Biochemist: What is the target, and where does the binder sit on it?

Structural biologist: It is a bacterial redox protein, or possibly one domain of it. The site is a mostly helical surface that mixes charged and nonpolar side chains. Every structure and binding effect we discuss is inferred by computation rather than measured.

Biochemist: The target's sequence is: MEIELNLLNKAYHFEAKNEQGNAISIDASPAIGGENNGPRPMELLIMGLGGCSGIDVLSILRKQKIEPEAFQIKLHADREKDAIPSLFTDIIVEFIFKGDIDPVKAERAVKLSMDKYCSVAKTLEKSANITYKITVN

The starting design, an 88-residue minibinder, is: GGGGLLRPDSPYTEDEFETYYDLFVGDERVRRLFEADPGLRRVFAAFLDANPELAQRLMYQWLAEDDQEAFEELFEAFLEFAREYKAQ

Predicted complex (target, then binder):
Amino acid sequence: MEIELNLLNKAYHFEAKNEQGNAISIDASPAIGGENNGPRPMELLIMGLGGCSGIDVLSILRKQKIEPEAFQIKLHADREKDAIPSLFTDIIVEFIFKGDIDPVKAERAVKLSMDKYCSVAKTLEKSANITYKITVN
Amino acid sequence: GGGGLLRPDSPYTEDEFETYYDLFVGDERVRRLFEADPGLRRVFAAFLDANPELAQRLMYQWLAEDDQEAFEELFEAFLEFAREYKAQ
């Protein structure tokens, strides 16, 4: 895996690209001189957690011929208050399904991803407590 | 594993087994086979317990990487296991 970042301004706005040319913006908060042109670096870890687990969940459900009418993931992350650097402490991932979906199958798909398949979750759990909850309709 | 078909020290939870079972029998060929021989559910549990690294790798490749050849390999490995299991 190769990732490249390029500084786009005189402050802290980076464009990050993968080998396929897919790009995202990263920026610092205004409080330290950023211009809010993209998410903070720590926010990208949480976005990655949601994306990784969400892709797993959809793949698992679709192989069972289950397609949600709507699918949303909400994440909440806390950080150490007094430490430098301040690491994540607790992360809650809420999976929200709309549609004609067996809640047991939805719950099992989330469990398989969050407990076993999601590499971002398995990486972050070394230093943070990750919990999840499921809402169907 | 709990008080089901998995051995007591199984690397799989009961929820994981149920998910893998539902996914495996979701294939039309597998479903027809298992409908004709319901005892294959027990054989599938034994297969998972006997081949934990192979089964977990192929399930991951199929489900998370969308690799349909991994499913075909899993199905063939199960059929070979089932033939040997029933010959005992």
């Amino acid at each position: 895996m190769e990732i490249e970042l390029n500084l786009l301004n005189k402050a802290y706005h980076f464009e990050a690209k993968n080998e396929q040319g897919n790009a995202i913006s990263i920026d610092a908060s205004p409080a330290i001189g950023g211009e809010n042109n993209g998410p903070r670096p720590m926010e990208l870890l949480i976005m990655g957690l949601g994306g990784c687990s969400g892709i797993d969940v959809l793949s698992i459900l679709r192989k069972q011929k289950i397609e949600p009418e709507a699918f949303q993931i909400k994440l909440h992350a806390d950080r150490e208050k007094d430490a430098i650097p301040s690491l994540f402490t607790d992360i809650i991932v809420e999976f929200i399904f709309k549609g004609d979906i067996d809640p047991v199958k939805a719950e099992r798909a989330v469990k398989l991803s969050m407990d076993k398949y999601c590499s971002v979750a398995k990486t972050l759990e070394k230093s943070a407590n990750i919990t999840y909850k499921i809402t169907v309709n | 594993g709990g008080g089901g078909l998995l051995r007591p020290d199984s690397p799989y939870t009961e929820d994981e087994f149920e998910t893998y079972y539902d996914l495996f029998v979701g294939d039309e060929r597998v479903r027809r086979l298992f409908e004709a021989d319901p005892g294959l559910r027990r054989v599938f549990a034994a297969f998972l317990d006997a081949n934990p690294e192979l089964a977990q790798r192929l399930m991951y490749q199929w489900l998370a990487e969308d690799d349909q050849e991994a499913f075909e390999e899993l199905f063939e490995a199960f059929l070979e296991f089932a033939r040997e299991y029933k010959a005992q």

How do they meet?

Structural biologist: Mainly through the binder's first and fourth helices. From helix 1, Asp15 forms salt bridges with target Arg108 and Lys111, Glu16 pairs with target Lys116, and Glu18 lies against target Arg108. Binder Tyr20 meets target Leu112 and Tyr117, while binder Leu23 touches target Ile60, Lys63 and Gln64. Helix 4 contributes Gln56, Tyr60, Trp62 and Leu63, and Asp66 in the following loop pairs with target Lys63.

Biochemist: What does W62D, in helix 4, do?

Structural biologist: The modelled interface deteriorates. Binder Trp62 rests against target Lys63, and a broad aromatic ring suits lysine's long, positively tipped side chain. Aspartate offers an opposite charge but little surface. The variant cannot be placed reliably on the target, so blaming lost packing is an inference.

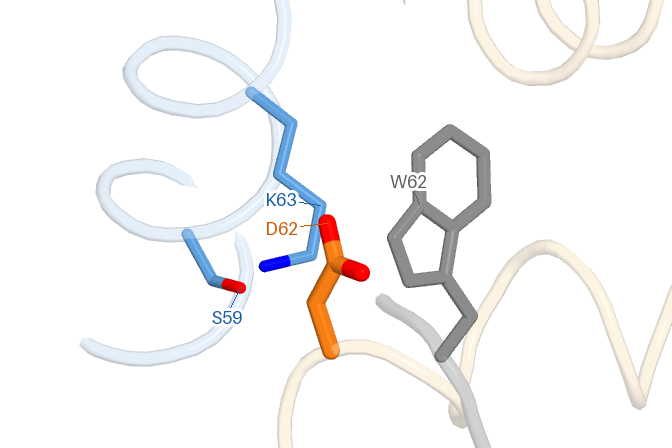
W62D overlaid on the earlier design's pose near target Ser59 and Lys63, with the old side chain gray, the new one orange and target residues blue. Here and below, any dashes link polar atoms that lie close in one sampled model; the text goes by what most predictions agree on, which may be fewer bonds.

Biochemist: And W62E, with a longer acidic side chain?

Structural biologist: Again the modelled interface deteriorates, and no dependable binding arrangement emerges. Extra reach apparently does not let an acid replace the ring against target Lys63. The binder keeps Trp62.

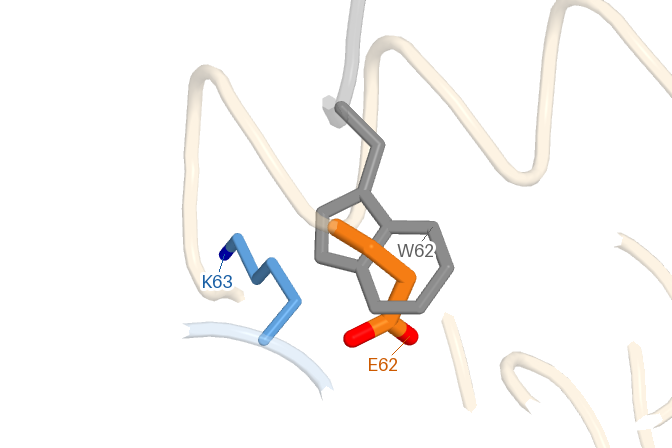
W62E beside target Lys63.

Biochemist: What about the neighbouring substitution, L63E?

Structural biologist: It makes the modelled interface deteriorate. Binder Leu63 touches target Lys63 and Tyr117 and has a backbone hydrogen bond to target Ser59. Where the glutamate variant sits is uncertain, but a charge is probably costly in a spot where close packing would strip away its water.

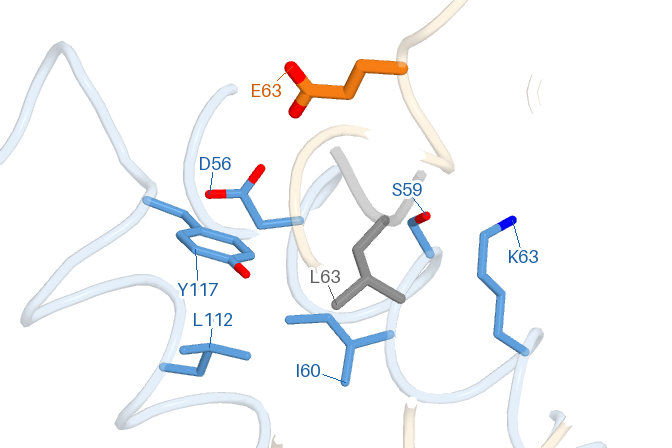
L63E overlaid on the earlier design's pose, among target Asp56, Ser59, Ile60, Lys63, Leu112 and Tyr117.

Biochemist: In helix 1, how does E16M fare?

Structural biologist: The modelled interface is essentially unchanged. Methionine lies against target Lys116 as glutamate does, but cannot form the salt bridge, and binder Gln56 also loses its hydrogen bond to that lysine. Packing alone seems adequate here. With no gain, the starting sequence remains the best design so far.

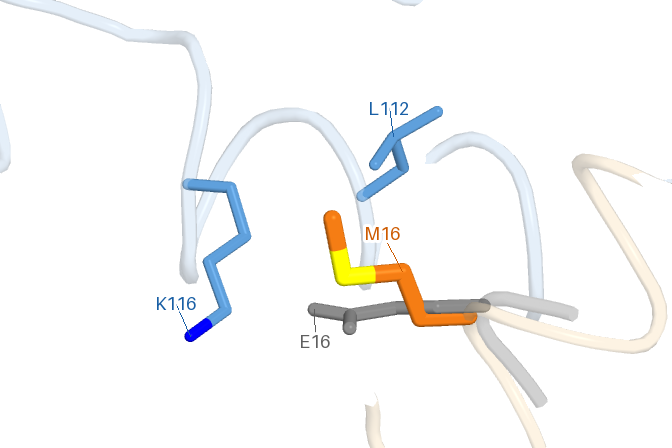
E16M with target Leu112 and Lys116.

Biochemist: Y20F removes a hydroxyl from the same helix. What follows?

Structural biologist: The modelled interface holds steady, so the tyrosine stays. Phenylalanine keeps the contact with target Leu112 but gives up both packing and a hydrogen bond with target Tyr117. That suggests the hydroxyl contributes little.

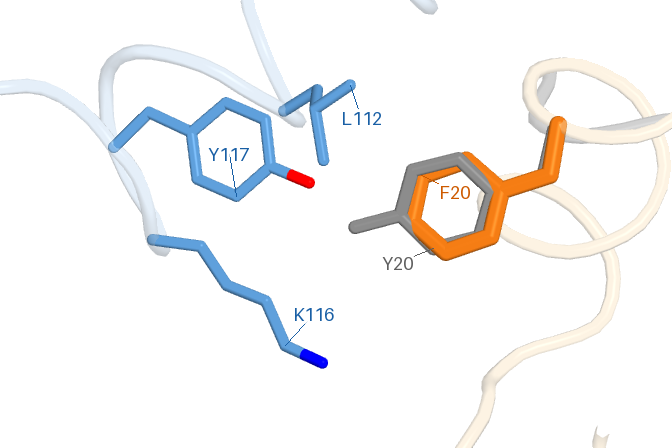
Y20F near target Leu112, Lys116 and Tyr117.

Biochemist: Back in helix 4, what happens with L63V?

Structural biologist: The modelled interface improves greatly. Valine retains the backbone hydrogen bond to target Ser59 and the contact with target Tyr117, and now packs against target Ser59 and Ile60 instead of Lys63. Elsewhere, binder Asp22 reaches target Gln64, while the hydrogen bonds from binder Tyr20 and Gln56 disappear. A compact nonpolar side chain may let the helix settle more snugly. This becomes the best design so far.

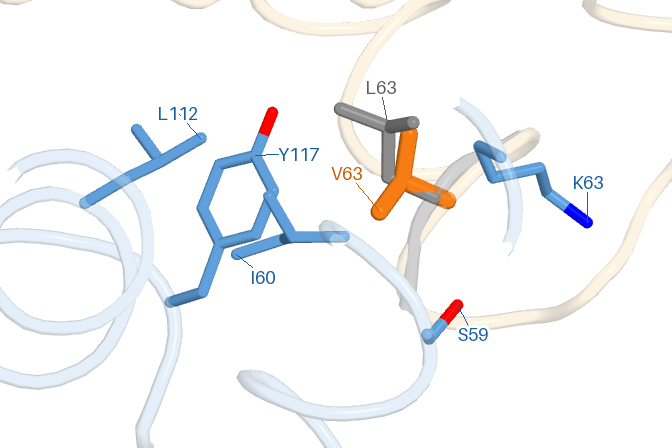
L63V among target Ser59, Ile60, Lys63, Leu112 and Tyr117.

Biochemist: On that background, what does D22Y in helix 1 do?

Structural biologist: It leaves the modelled interface much as it is. Tyrosine keeps aspartate's contact with target Gln64 and extends to target Lys105, and binder Val63 picks up target Lys63. The added contact brings no clear predicted benefit, so the aspartate remains.

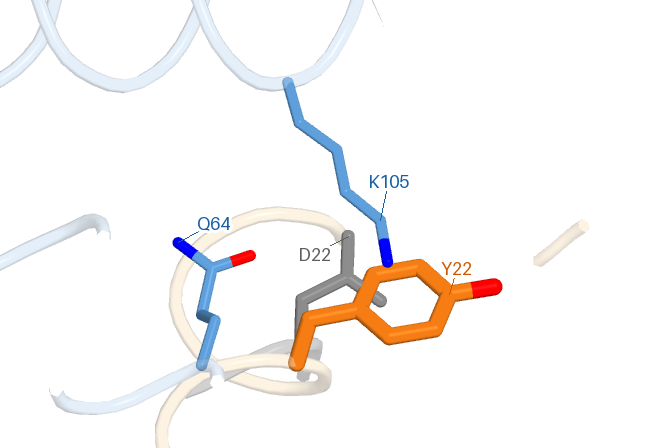
D22Y beside target Gln64 and Lys105.

Biochemist: And a tyrosine earlier in that helix, E16Y?

Structural biologist: Here the modelled interface deteriorates. The ring still touches target Lys116, adds target Lys111 and Asp115, and hydrogen-bonds to that aspartate. However, the salt bridge goes, and binder Asp15 stops packing against target Arg108. Methionine loses the same bridge without penalty, so the likelier cause is a bulky ring disturbing its neighbours.

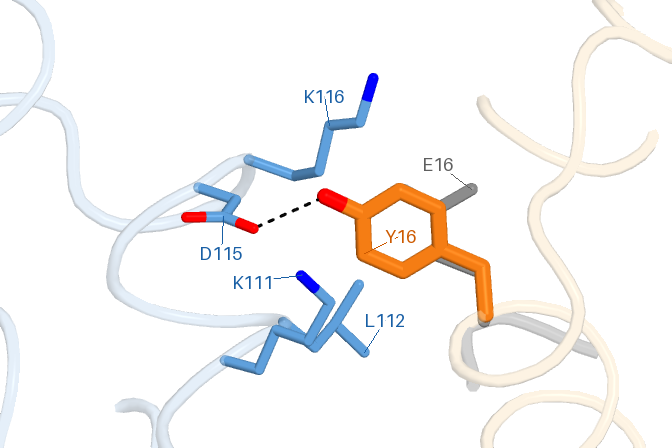
E16Y with target Lys111, Leu112, Asp115 and Lys116.

Biochemist: How does Y20L compare with the best design so far?

Structural biologist: With leucine, the modelled interface deteriorates. Binder Tyr20 rests on target Leu112, whereas its replacement only grazes target Leu112 and Tyr117. Binder Asp15 and Leu23 lose their packing against target Arg108 and Gln64 respectively, though binder Val63 gains target Lys63. Since phenylalanine is tolerated, this position seems to need an aromatic ring's reach.

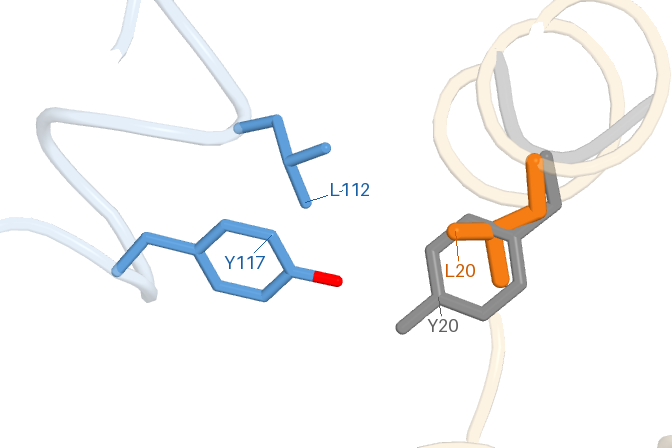
Y20L near target Leu112 and Tyr117.

Biochemist: What is the effect of A64I, in helix 4?

Structural biologist: The modelled interface improves, and the substitution is carried forward with L63V. Alanine scarcely reaches target Asp56 and Tyr117, while isoleucine lies against both, plausibly filling unused space. Binder Tyr20 regains its hydrogen bond to target Tyr117. Binder Val63 also changes partners, gaining target Lys63 but losing target Tyr117 and the backbone hydrogen bond to target Ser59.

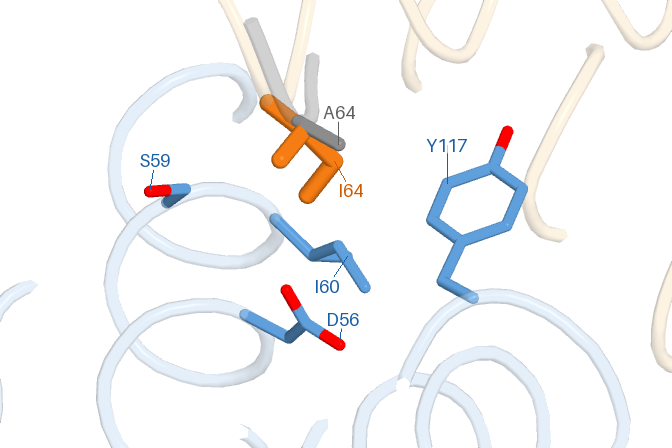
A64I among target Asp56, Ser59, Ile60 and Tyr117.

Biochemist: Q56D puts a charge on the same helix. With what result?

Structural biologist: This substitution improves the modelled interface. By now binder Gln56 only brushes target Lys116 and Tyr117, whereas aspartate forms a salt bridge with that lysine. No other contacts change, so charge pairing is the natural explanation. The best design so far now carries Q56D, L63V and A64I.

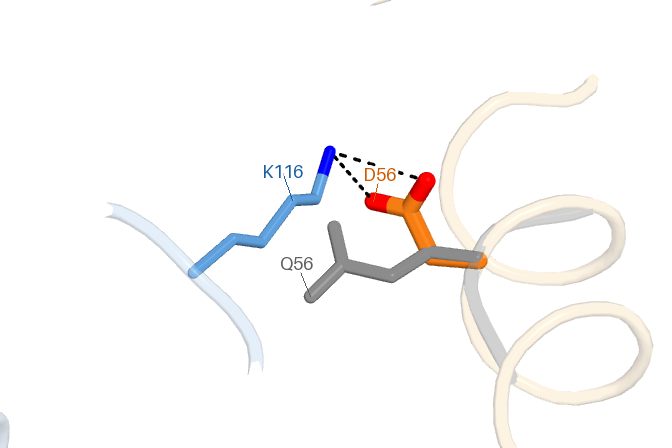
Q56D beside target Lys116.

Biochemist: What about D22V in helix 1?

Structural biologist: There is no appreciable change in the modelled interface, and the variant is not kept. Valine touches target Gln64 just as aspartate does. With acidic, aromatic and small nonpolar residues faring alike, this binder position looks permissive.

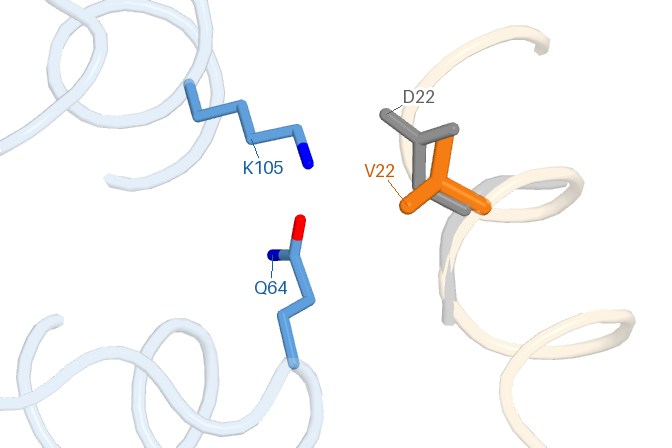
D22V near target Gln64 and Lys105.

Biochemist: Suppose the binder's new aspartate becomes tyrosine, D56Y?

Structural biologist: Then the modelled interface deteriorates. The salt bridge to target Lys116 vanishes, and the ring hardly meets target Tyr117. Packing shifts elsewhere: binder Thr19, Tyr20 and Met59 gain contacts, while binder Asp15, Leu23 and Ile64 lose some. Aspartate outperforms both glutamine and tyrosine here, which points to the value of its charge.

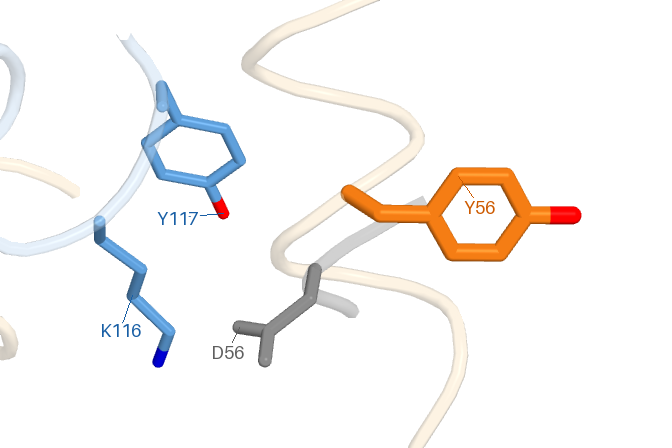
D56Y with target Lys116 and Tyr117.

Biochemist: One helical turn along, how does Y60R do?

Structural biologist: The modelled interface stays about level, so binder Tyr60 is retained. Arginine preserves the packing against target Tyr117 and adds backbone hydrogen bonding with it, and binder Tyr20 now packs there too. The new bonding may simply offset the loss of an aromatic surface.

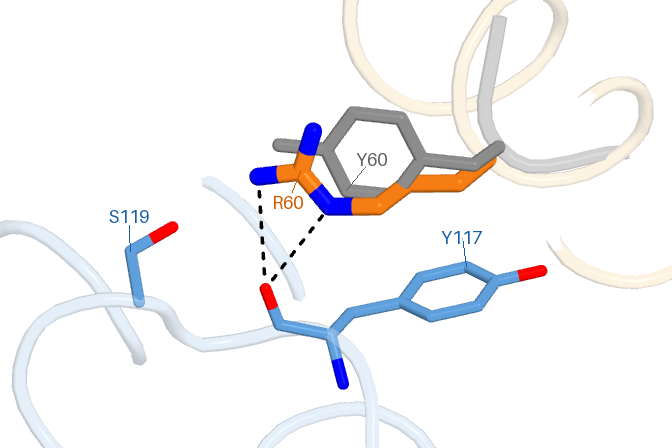
Y60R beside target Tyr117 and Ser119.

Biochemist: D27E lies in a binder loop. What happens there?

Structural biologist: The modelled interface deteriorates. Neither acid touches the target consistently, so direct contacts do not explain it. Among several distant changes, binder Asp56 exchanges its salt bridge with target Lys116 for a hydrogen bond to target Tyr117, and binder Leu23 loses target Gln64. An indirect shift in how the binder sits is possible.

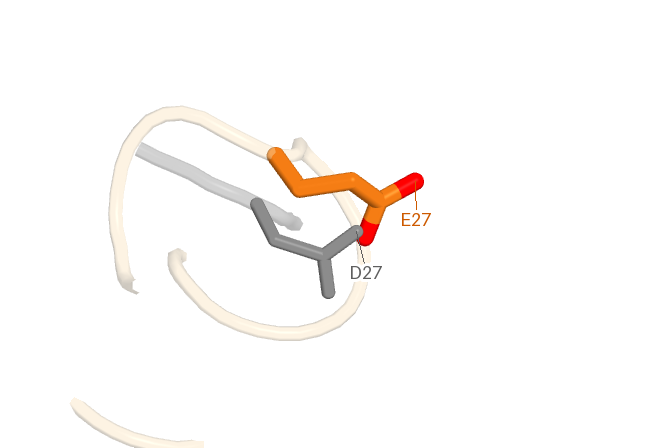
D27E, with no target residue near enough to be drawn.

Biochemist: And E18Y, in helix 1?

Structural biologist: It makes little difference to the modelled interface, and the glutamate stays. Both side chains lie against target Arg108. Glutamate has no salt bridge there to lose, which may be why a ring serves about equally well.

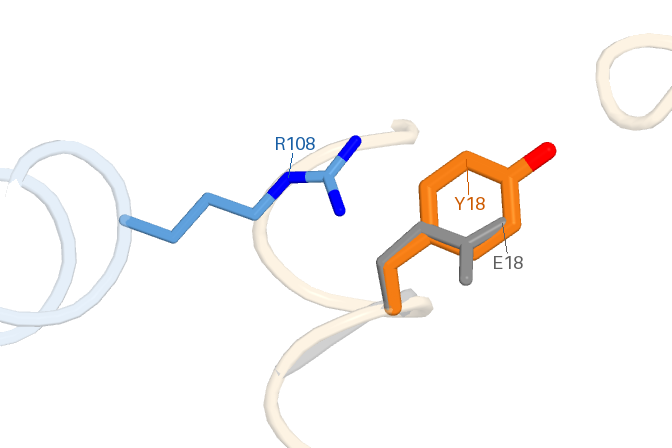
E18Y next to target Arg108.

Biochemist: What does I64Y do in helix 4?

Structural biologist: The modelled interface deteriorates sharply. Tyrosine keeps isoleucine's contact with target Asp56 but meets target Ile55 in place of Tyr117. Binder Tyr20 loses its hydrogen bond to target Tyr117, although binder Val63 gains packing there and at target Ser59. Alanine seems too small for this space, and tyrosine too large or poorly shaped.

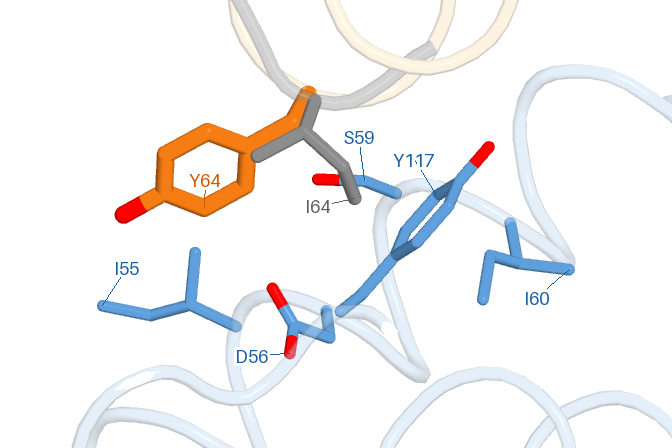
I64Y among target Ile55, Asp56, Ser59, Ile60 and Tyr117.

Biochemist: How does W62E behave now that Q56D, L63V and A64I are present?

Structural biologist: In this setting the modelled interface deteriorates severely. The ring that covers target Lys63 is gone, and the variant has no trustworthy placement. The gains nearby apparently do not make the tryptophan dispensable.

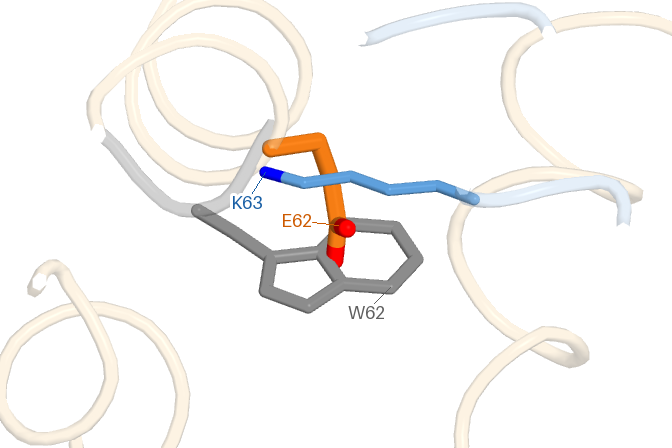
W62E in the later design, beside target Lys63.

Biochemist: What about L23S, in helix 1?

Structural biologist: With serine the modelled interface improves, and the substitution is kept. Binder Leu23 leans on target Lys63 and Gln64, and serine trades that packing for a hydrogen bond to the glutamine. Binder Thr19 also comes against target Leu112. A small polar side chain probably suits these polar neighbours and may let helix 1 sit closer.

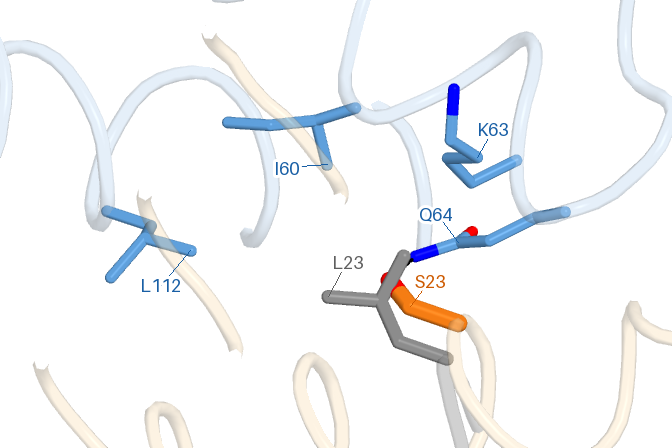
L23S with target Ile60, Lys63, Gln64 and Leu112.

Biochemist: Which design is best overall?

Structural biologist: The one combining L23S, Q56D, L63V and A64I. Its modelled interface improves greatly on that of the starting design and is predicted with confidence. Its sequence is: GGGGLLRPDSPYTEDEFETYYDSFVGDERVRRLFEADPGLRRVFAAFLDANPELADRLMYQWVIEDDQEAFEELFEAFLEFAREYKAQ

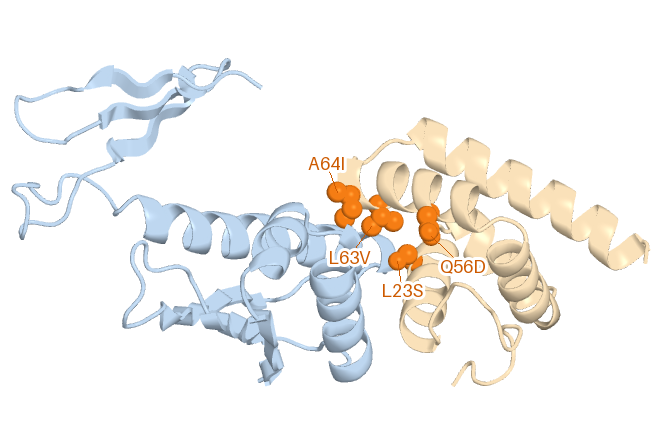
The whole final complex, with the target pale blue, the binder pale orange and side chains that differ from the start as orange spheres.

Biochemist: So what does this target want from a binder?

Structural biologist: On helix 4, the predictions favor closely fitted packing: Trp62 against target Lys63, a compact Val63 against target Ile60 and Lys63, and a medium-sized nonpolar Ile64 against target Asp56 and Tyr117. On helix 1, they favor an aromatic ring at position 20 over target Leu112, and a small hydrogen-bonding residue at 23 facing target Gln64.

Around that centre, binder acids meet the target's positive charges: Asp56 and Glu16 pair with target Lys116, Asp15 with target Arg108 and Lys111, and Asp66 with target Lys63. The evidence is clearest for binder Asp56, since methionine can replace binder Glu16 and the others are never varied. Binder positions 18, 22 and 60 tolerate the alternatives tried.

In the binder, the predictions disfavor acids at 62 or 63, tyrosine at 16, 56 or 64, leucine at 20 and, for unclear reasons, glutamate at 27. Overall they favor matching each side chain's size and polarity to its spot over simply adding contacts.